The target was a YolD-like family protein from Paenibacillus sp. J31TS4.

Target sequence: MMLPEHVAEIRRHRAELEKKERPTLDEQQVSLISEAIQASLIDGTDITIKVFDMFEDRYITGRVERVDQQLRQIKLAYDGDYEWIKLSDMIGVVE

Starting nanobody, numbered sequentially along the chain: QVQLVESGGGLVQAGDSLRLACAASGITSSIRAMGWFRQAPGKEREYIARILVIFLDAYYADSVKGRYTISRDNAKNTAYLQMNSLKPEDTANYYCAASSRALASWTPGDDFYWGQGTQVTVSS

Predicted starting complex, target first:
Amino acid sequence: MMLPEHVAEIRRHRAELEKKERPTLDEQQVSLISEAIQASLIDGTDITIKVFDMFEDRYITGRVERVDQQLRQIKLAYDGDYEWIKLSDMIGVVE
Amino acid sequence: QVQLVESGGGLVQAGDSLRLACAASGITSSIRAMGWFRQAPGKEREYIARILVIFLDAYYADSVKGRYTISRDNAKNTAYLQMNSLKPEDTANYYCAASSRALASWTPGDDFYWGQGTQVTVSS
């Protein structure tokens, strides 16, 4: 049985977990992401990419193995696995 | 380490279109962005447009937005500047620039590789 104050708490919790909007990156942020991707692709060094998710953003660390310019995505490789990440989902990089 | 060769300049009439090309050679893997500046007689060199190498994001100065389009063919290491609806005020020497950094702001004092320039003259 749910009391009115419990319903309010659930609604408040659901609002906190509700879908996040995809941020719009400015030119500087896109330039930094682009440069980091290219550096990893050429040098084979790891980068960490902050990836948008509608519920909770993720940080993925790996080496850029391939760039697909038509689909605007990268293949990020990490120990024993890989993931394709779309540019539209990238919201930051950490060295 | 990087050489840039512009082509496509010339004399055209107002309202015409013209396409410039800038071919990069040398250690082109160091290039993060390519772009264009222009310099009219008696004026300082003016930034026009740039394109990032990885995903080909393009950015434009307000003076040319909507009339110019920058593009790049990564296989040929060549950037293009499509100039439409040309005006006499667009008359200038057009310089290709390449940067080893993908920074957002481009100024003539930044550390670029420069081409020799190609003249565009737009008559009334």
């Amino acid at each position: 049985m749910m009391l009115p104050e419990h319903v309010a708490e659930i609604r408040r919790h659901r609002a906190e977990l509700e879908k996040k909007e995809r941020p719009t990156l400015d030119e500087q942020q896109v330039s930094l992401i682009s440069e980091a991707i290219q550096a990893s692709l050429i040098d084979g060094t790891d980068i960490t990419i902050k990836v948008f998710d509608m519920f909770e953003d993720r940080y993925i660390t790996g080496r850029v193995e391939r760039v697909d310019q038509q689909l605007r995505q990268i293949k990020l490789a990490y120990d024993g696995d890989y993931e394709w990440i779309k540019l539209s989902d990238m919201i930051g990089v950490v060295e | 380490q990087v050489q840039l060769v512009e082509s496509g300049g010339g004399l055209v009439q107002a309202g015409d279109s013209l396409r410039l090309a800038c071919a990069a050679s040398g250690i082109t893997s160091s290039i993060r962005a390519m772009g264009w500046f222009r310099q009219a007689p008696g004026k300082e060199r003016e930034y026009i447009a740039r394109i990032l190498v990885i995903f080909l994001d393009a950015y434009y100065a307000d003076s040319v937005k909507g009339r110019y389009t920058i593009s790049r063919d990564n296989a040929k290491n060549t950037a293009y500047l499509q100039m439409n609806s040309l005006k006499p005020e667009d008359t200038a020497n057009y310089y290709c620039a390449a940067s080893s950094r993908a920074l957002a702001s481009w100024t003539p004092g930044d550390d670029f590789y420069w081409g020799q320039g190609t003249q565009v003259t737009v008559s009334s």

All structures and changes in binding described here were predicted, not measured.

## Round 1

L56G removed a CDR2 side chain that only grazed target Gln69. The predicted call was no difference, and the starting design remained the incumbent. Gly56 made no steady contact, suggesting that the leucine had contributed little.

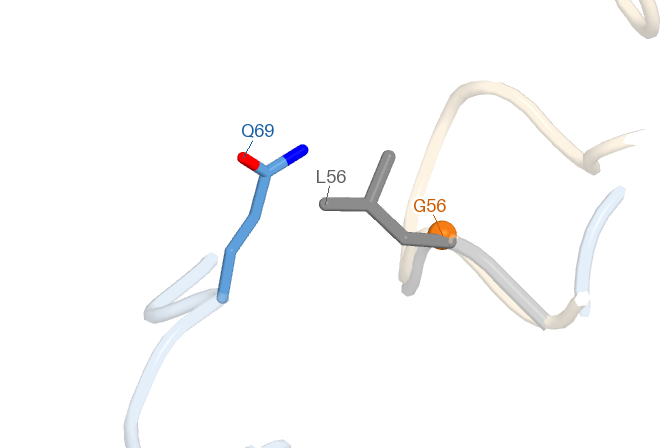
L56G beside target Gln69, with the old side chain gray, the new one orange and target residues blue. In every panel, a dashed line is a polar contact in that particular model; a bond that most other predictions lack is treated as absent in the text.

## Round 2

L56I/D57E altered the same leucine and lengthened Asp57, which formed a salt bridge with target Arg72. With these substitutions, the binder was predicted to bind far worse. It could not be placed reliably on the target, so contacts offered no explanation, but retaining the negative charge was evidently insufficient.

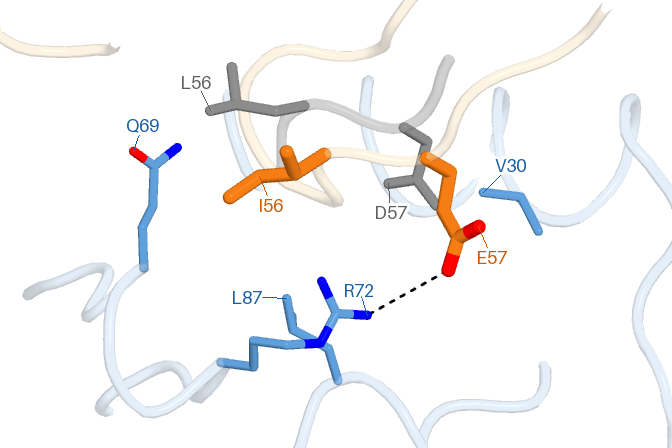
L56I/D57E with target Val30, Gln69, Arg72 and Leu87.

## Round 3

V53F enlarged a CDR2 residue that rested against target Gln38 and hydrogen-bonded to Gln69 through its backbone. Following V53F, the modelled complex was about equally stable, and the incumbent stayed. Phe53 only brushed target Ser34, Gln38 and Gln69, while binder Ile54 gained contact with target Ile37, perhaps offsetting the losses.

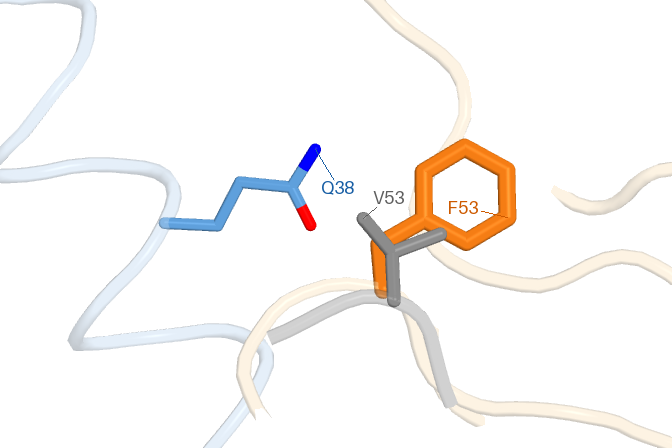
V53F beside target Gln38.

## Round 4

V53H/A102R replaced that valine along with CDR3 Ala102, which lay against target Ser31 and Glu35. The pair was predicted to worsen binding and was dropped. No dependable pose emerged, leaving the cause unresolved.

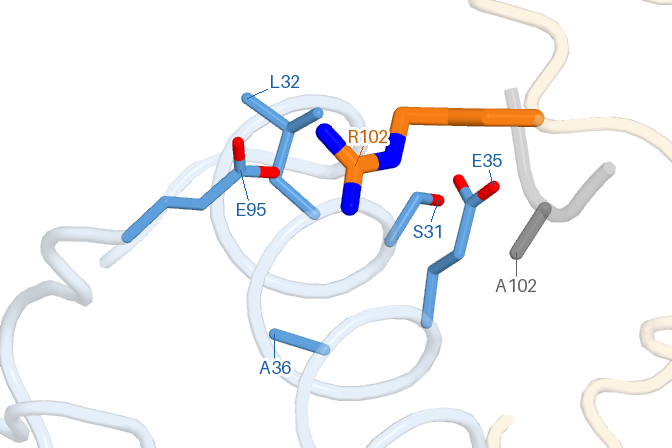
A102R, overlaid on the earlier design's pose, with target Ser31, Leu32 and Glu35.

## Round 5

S29T/Y59S changed CDR1 Ser29, at the fringe of target Gln38 and Ile42, and CDR2 Tyr59, which leaned on target Glu27. The variant performed far worse than the incumbent in the prediction. Its placement was uncertain, though losing the broad aromatic surface against Glu27 was a plausible cause.

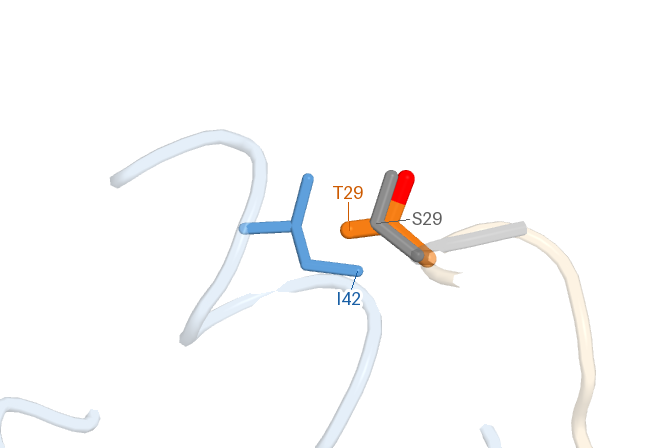
S29T near target Ile42.

## Round 6

R50Q/Y59V replaced two CDR2 residues facing target Glu27: Arg50, its salt-bridge partner, and Tyr59. This was likely a far poorer binder than the incumbent. Again the pose was unreliable. Glutamine lacks arginine's charge and valine lacks tyrosine's reach, so either could have loosened the hold on Glu27.

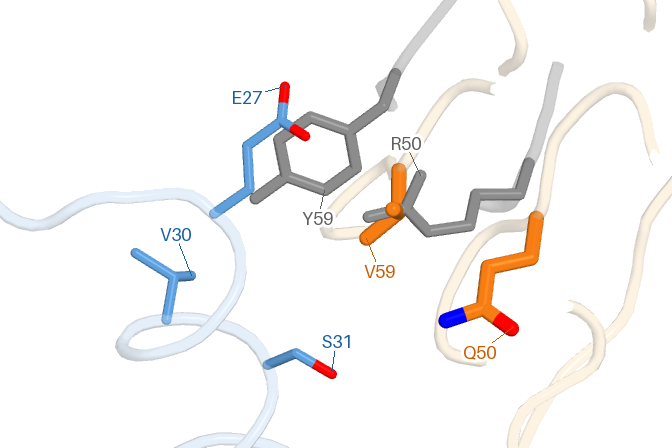
R50Q/Y59V with target Glu27, Val30 and Ser31.

## Round 7

R32A shortened a CDR1 arginine that lay against target Glu35 and Gln38. The predicted call was far better, and the variant became the incumbent. Ala32 scarcely reached Gln38, but CDR2 rearranged its contacts. Binder Ile54 gained target Ile37 and Leu87 while losing its backbone hydrogen bond to Gln69, and binder Phe55 gave up packing against target Val67 and Arg72 and gained Val30. The bulky arginine may have kept CDR2 from settling onto this hydrophobic patch.

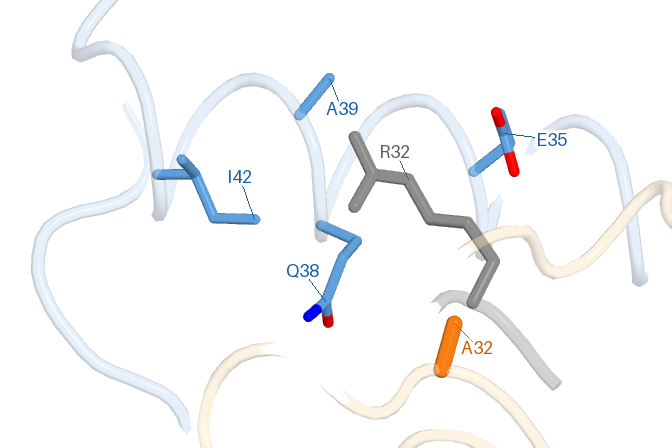
R32A with target Glu35, Gln38, Ala39 and Ile42.

## Round 8

A32I/I54M/F55Y changed Ala32, marginally touching target Gln38; Ile54, against target Ile37, Gln38 and Leu87; and Phe55, against target Val30, Ile33, Ser34, Ile37 and Leu87. With these substitutions, binding was predicted to be far worse, and they were discarded. Ile32 contacted Glu35 and Gln38 as arginine had, Met54 added Val67, and Tyr55 lost Ile37. Binder Arg101 also lost its salt bridge to target Glu35. Renewed bulk at position 32 or a hydroxyl in the hydrophobic patch could have been responsible.

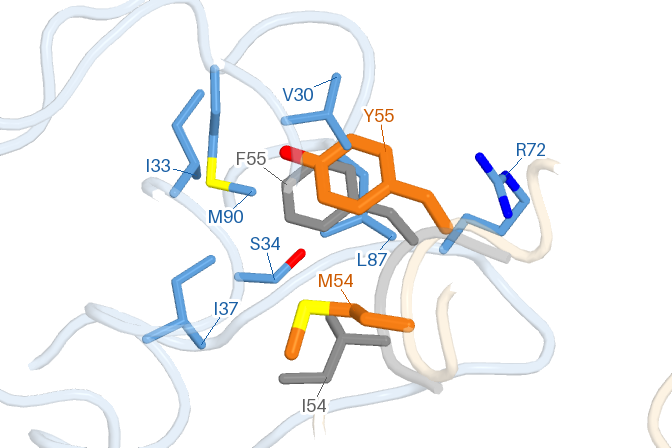
I54M/F55Y with target Val30, Ile33, Ser34, Ile37 and Leu87.

## Round 9

F55M/L56M replaced the phenylalanine on that patch and Leu56, now grazing target Arg72. Following these substitutions, the modelled complex was more stable, and both were carried forward. Met55 kept the backbone hydrogen bond to target Arg72 and most of the packing, lost Ile37 and added a backbone hydrogen bond to Ser34. Met56 remained peripheral. Flexible methionine may have let the loop sit closer to the target helix, although neither substitution was tested alone.

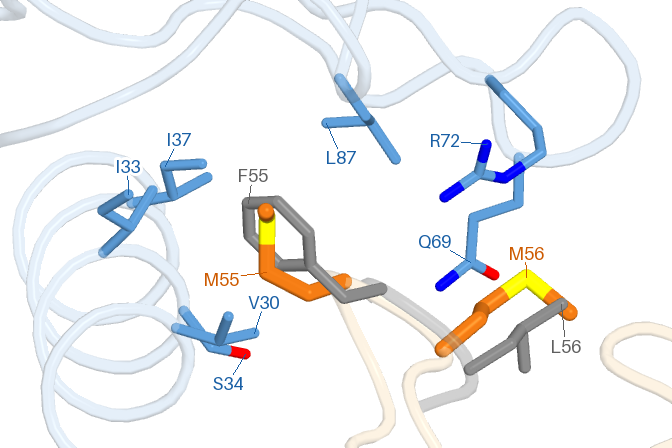
F55M/L56M with target Val30, Ile33, Ser34, Gln69, Arg72 and Leu87.

## Round 10

S100L/L103A/D110G changed CDR3, where Ser100 and Asp110 had no steady contacts and Leu103 lay against target Ser31, Leu32 and Glu35. The combination was predicted to improve binding and became the incumbent. Ala103 retained Ser31 and a backbone hydrogen bond to Glu35, while Leu100 and Gly110 stayed off the interface. Binder Met56 gained packing against target Arg72, and binder Ala102 lost Ser31. The contacts did not clearly explain the gain, which might have reflected loop shape.

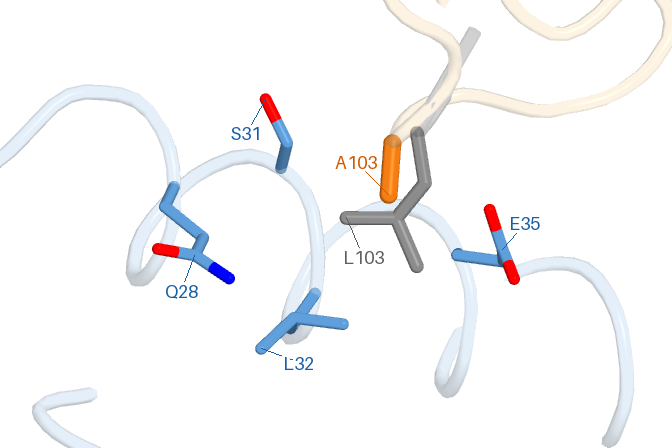
L103A with target Gln28, Ser31, Leu32 and Glu35.

## Round 11

L52W enlarged a CDR2 leucine seated against target Val30 and Ser31. In the prediction, the variant performed far worse than the incumbent. Trp52 reached target Glu27 and Ser34 as well, but binder Ser29 and Ile31 lost their backbone hydrogen bonds to target Gln38, with binder Ser30 forming one instead. The indole probably fitted poorly enough to displace neighbouring contacts.

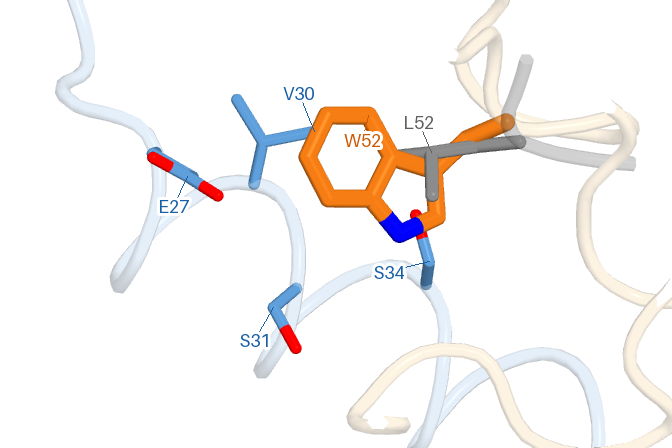
L52W with target Glu27, Val30, Ser31 and Ser34.

## Round 12

R50Y/A102G replaced Arg50, salt-bridged to target Glu27, and Ala102, which touched target Ser34 and Glu35 and made a backbone hydrogen bond to the latter. This was likely a poorer binder than the incumbent. Tyr50 hydrogen-bonded to Glu27 and Ser31, while Gly102 made only a backbone hydrogen bond to Ser31. Neutral hydrogen bonds may not have compensated for the lost charge pair and methyl packing.

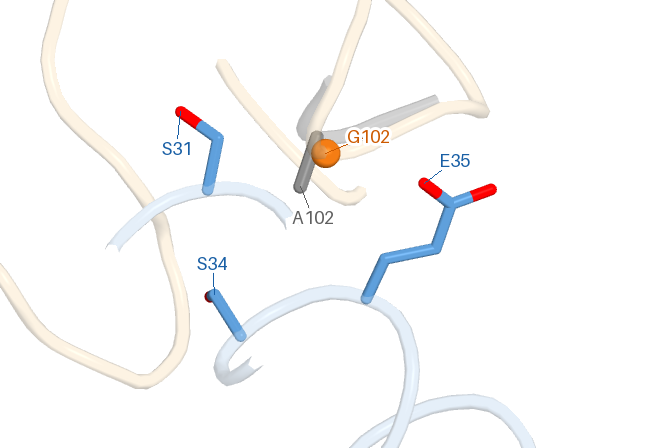
A102G with target Ser31, Ser34 and Glu35.

## Round 13

L52S/A103T changed Leu52, against target Val30 and Ser31, and Ala103, against Ser31 and backbone-bonded to Glu35. The predicted call was far worse, so the incumbent stood. Thr103 added packing against target Leu32 and Glu35 and further hydrogen bonding to Glu35, but Ser52 merely skimmed Ser34, and binder Met55 lost its hydrogen bond there. Serine was probably too small and polar to fill leucine's place.

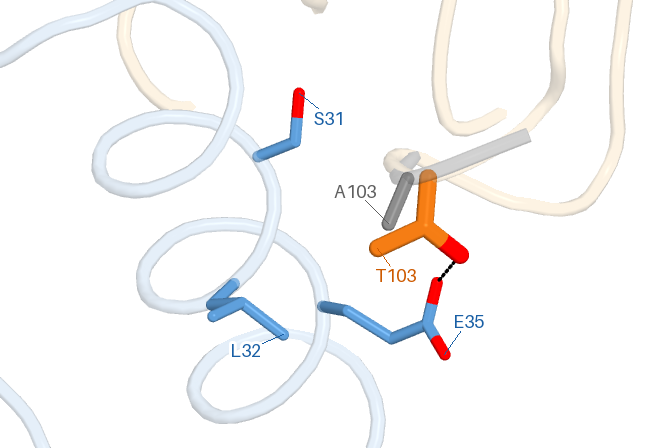
A103T with target Ser31, Leu32 and Glu35.

## Round 14

S30T/D57L/A103R altered Ser30, marginally touching target Gln38 and Ile42; Asp57, now against target Val30; and Ala103, beside target Ser31 and Glu35. With these substitutions, the binder was predicted to bind far worse. Thr30 made a backbone hydrogen bond to Gln38, Leu57 kept Val30, and Arg103 formed a salt bridge with Glu35. However, binder Leu52, Ile54 and Met55 each lost contact with part of the target helix, suggesting that the local gains came at the expense of CDR2 seating.

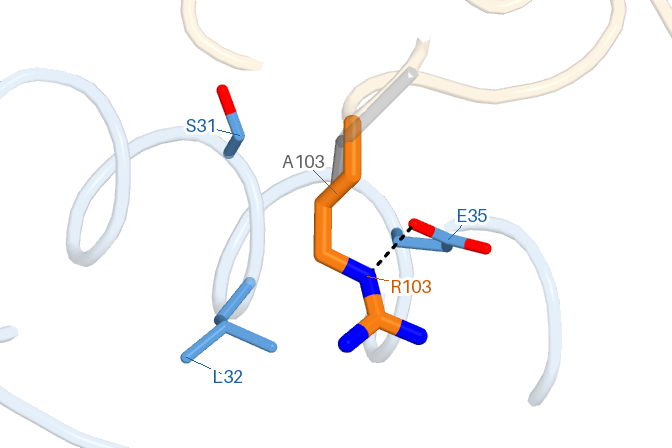
A103R with target Ser31, Leu32 and Glu35.

## Round 15

S29G trimmed a CDR1 serine whose backbone hydrogen-bonded to target Gln38. Following S29G, the modelled complex was about equally stable, and the serine was retained. Gly29 made the same bond, which presumably needed no side chain.

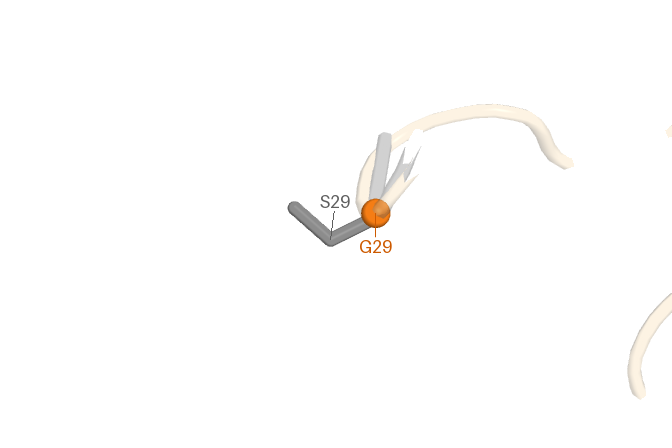
S29G, with no target residue close enough to be drawn.

## Round 16

S30Q/A102H enlarged Ser30, at the edge of target Gln38 and Ile42, and Ala102, against target Ser34 and Glu35. The pair was predicted to worsen binding greatly and was dropped. Gln30 stayed marginal, while His102 hydrogen-bonded to target Ser31, Ser34 and Gln38. Binder Leu52 lost Ser31, and binder Met55 lost Leu87 and its Ser34 hydrogen bond. The imidazole may have crowded CDR2 away from the helix.

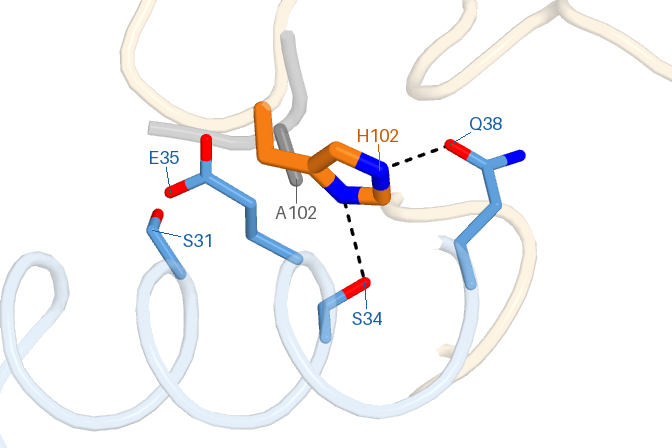
A102H with target Ser31, Ser34, Glu35 and Gln38.

## Round 17

S30D/L52M changed the same peripheral serine and Leu52, against target Val30 and Ser31. The variant was predicted to perform far worse than the incumbent. Asp30 made a backbone hydrogen bond to target Gln38, but Met52 touched the helix only lightly, and binder Ile54 and Met55 lost interactions with target Ser34. Leucine's branched shape may have mattered beyond its hydrophobicity, although the added charge could also have contributed.

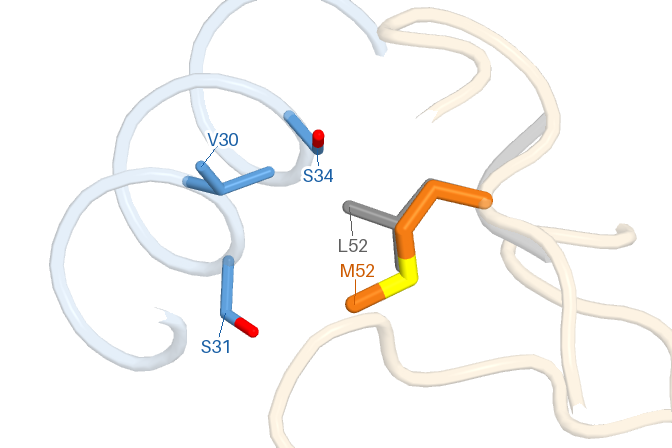
L52M with target Val30, Ser31 and Ser34.

## Final design

The best design came from round 10 and carried R32A/F55M/L56M/S100L/L103A/D110G. It was predicted to bind far better than the starting design, with a confidently modelled interface.

Final sequence: QVQLVESGGGLVQAGDSLRLACAASGITSSIAAMGWFRQAPGKEREYIARILVIMMDAYYADSVKGRYTISRDNAKNTAYLQMNSLKPEDTANYYCAASLRAAASWTPGGDFYWGQGTQVTVSS

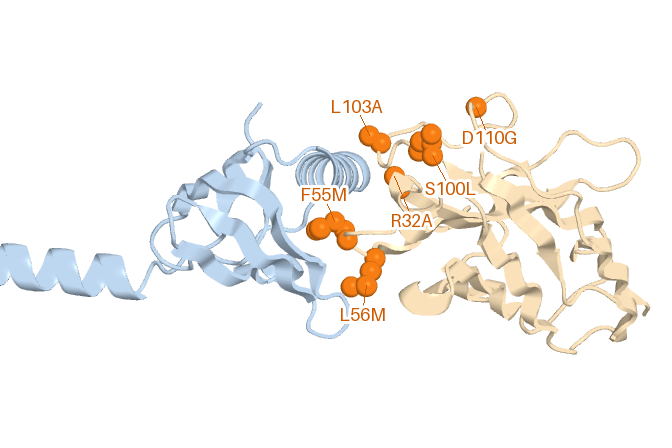
The final complex, with the target pale blue, the binder pale orange and side chains that differ from the start as orange spheres.

The predictions favored a binder seated closely along the target helix from Glu27 to Gln38. CDR2 supplied the hydrophobic core, with Leu52 against target Val30 and Ser31, Ile54 against Ser34, Ile37 and Gln38, and Met55 against Val30, Ile33, Ser34 and Leu87. Polar contacts flanked it: binder Arg50 and Tyr59 met target Glu27, binder Arg101 paired with target Glu35, the CDR1 backbone held target Gln38, and binder Val53 and Asn74 hydrogen-bonded to target Gln69.

Small side chains were favored at binder position 32 and, less certainly, at 102 and 103, where alanines bonded to target Glu35 through the backbone. Positions 29, 53 and 56 each tolerated a substitution. The predictions argued against bulk at 52 or 32, and every variant that replaced Ser30, Arg50, Leu52, Asp57, Tyr59 or Ala102 fared worse, although mostly in combinations that prevented individual attribution. Extra contacts were not favored when they came with a loosened CDR2.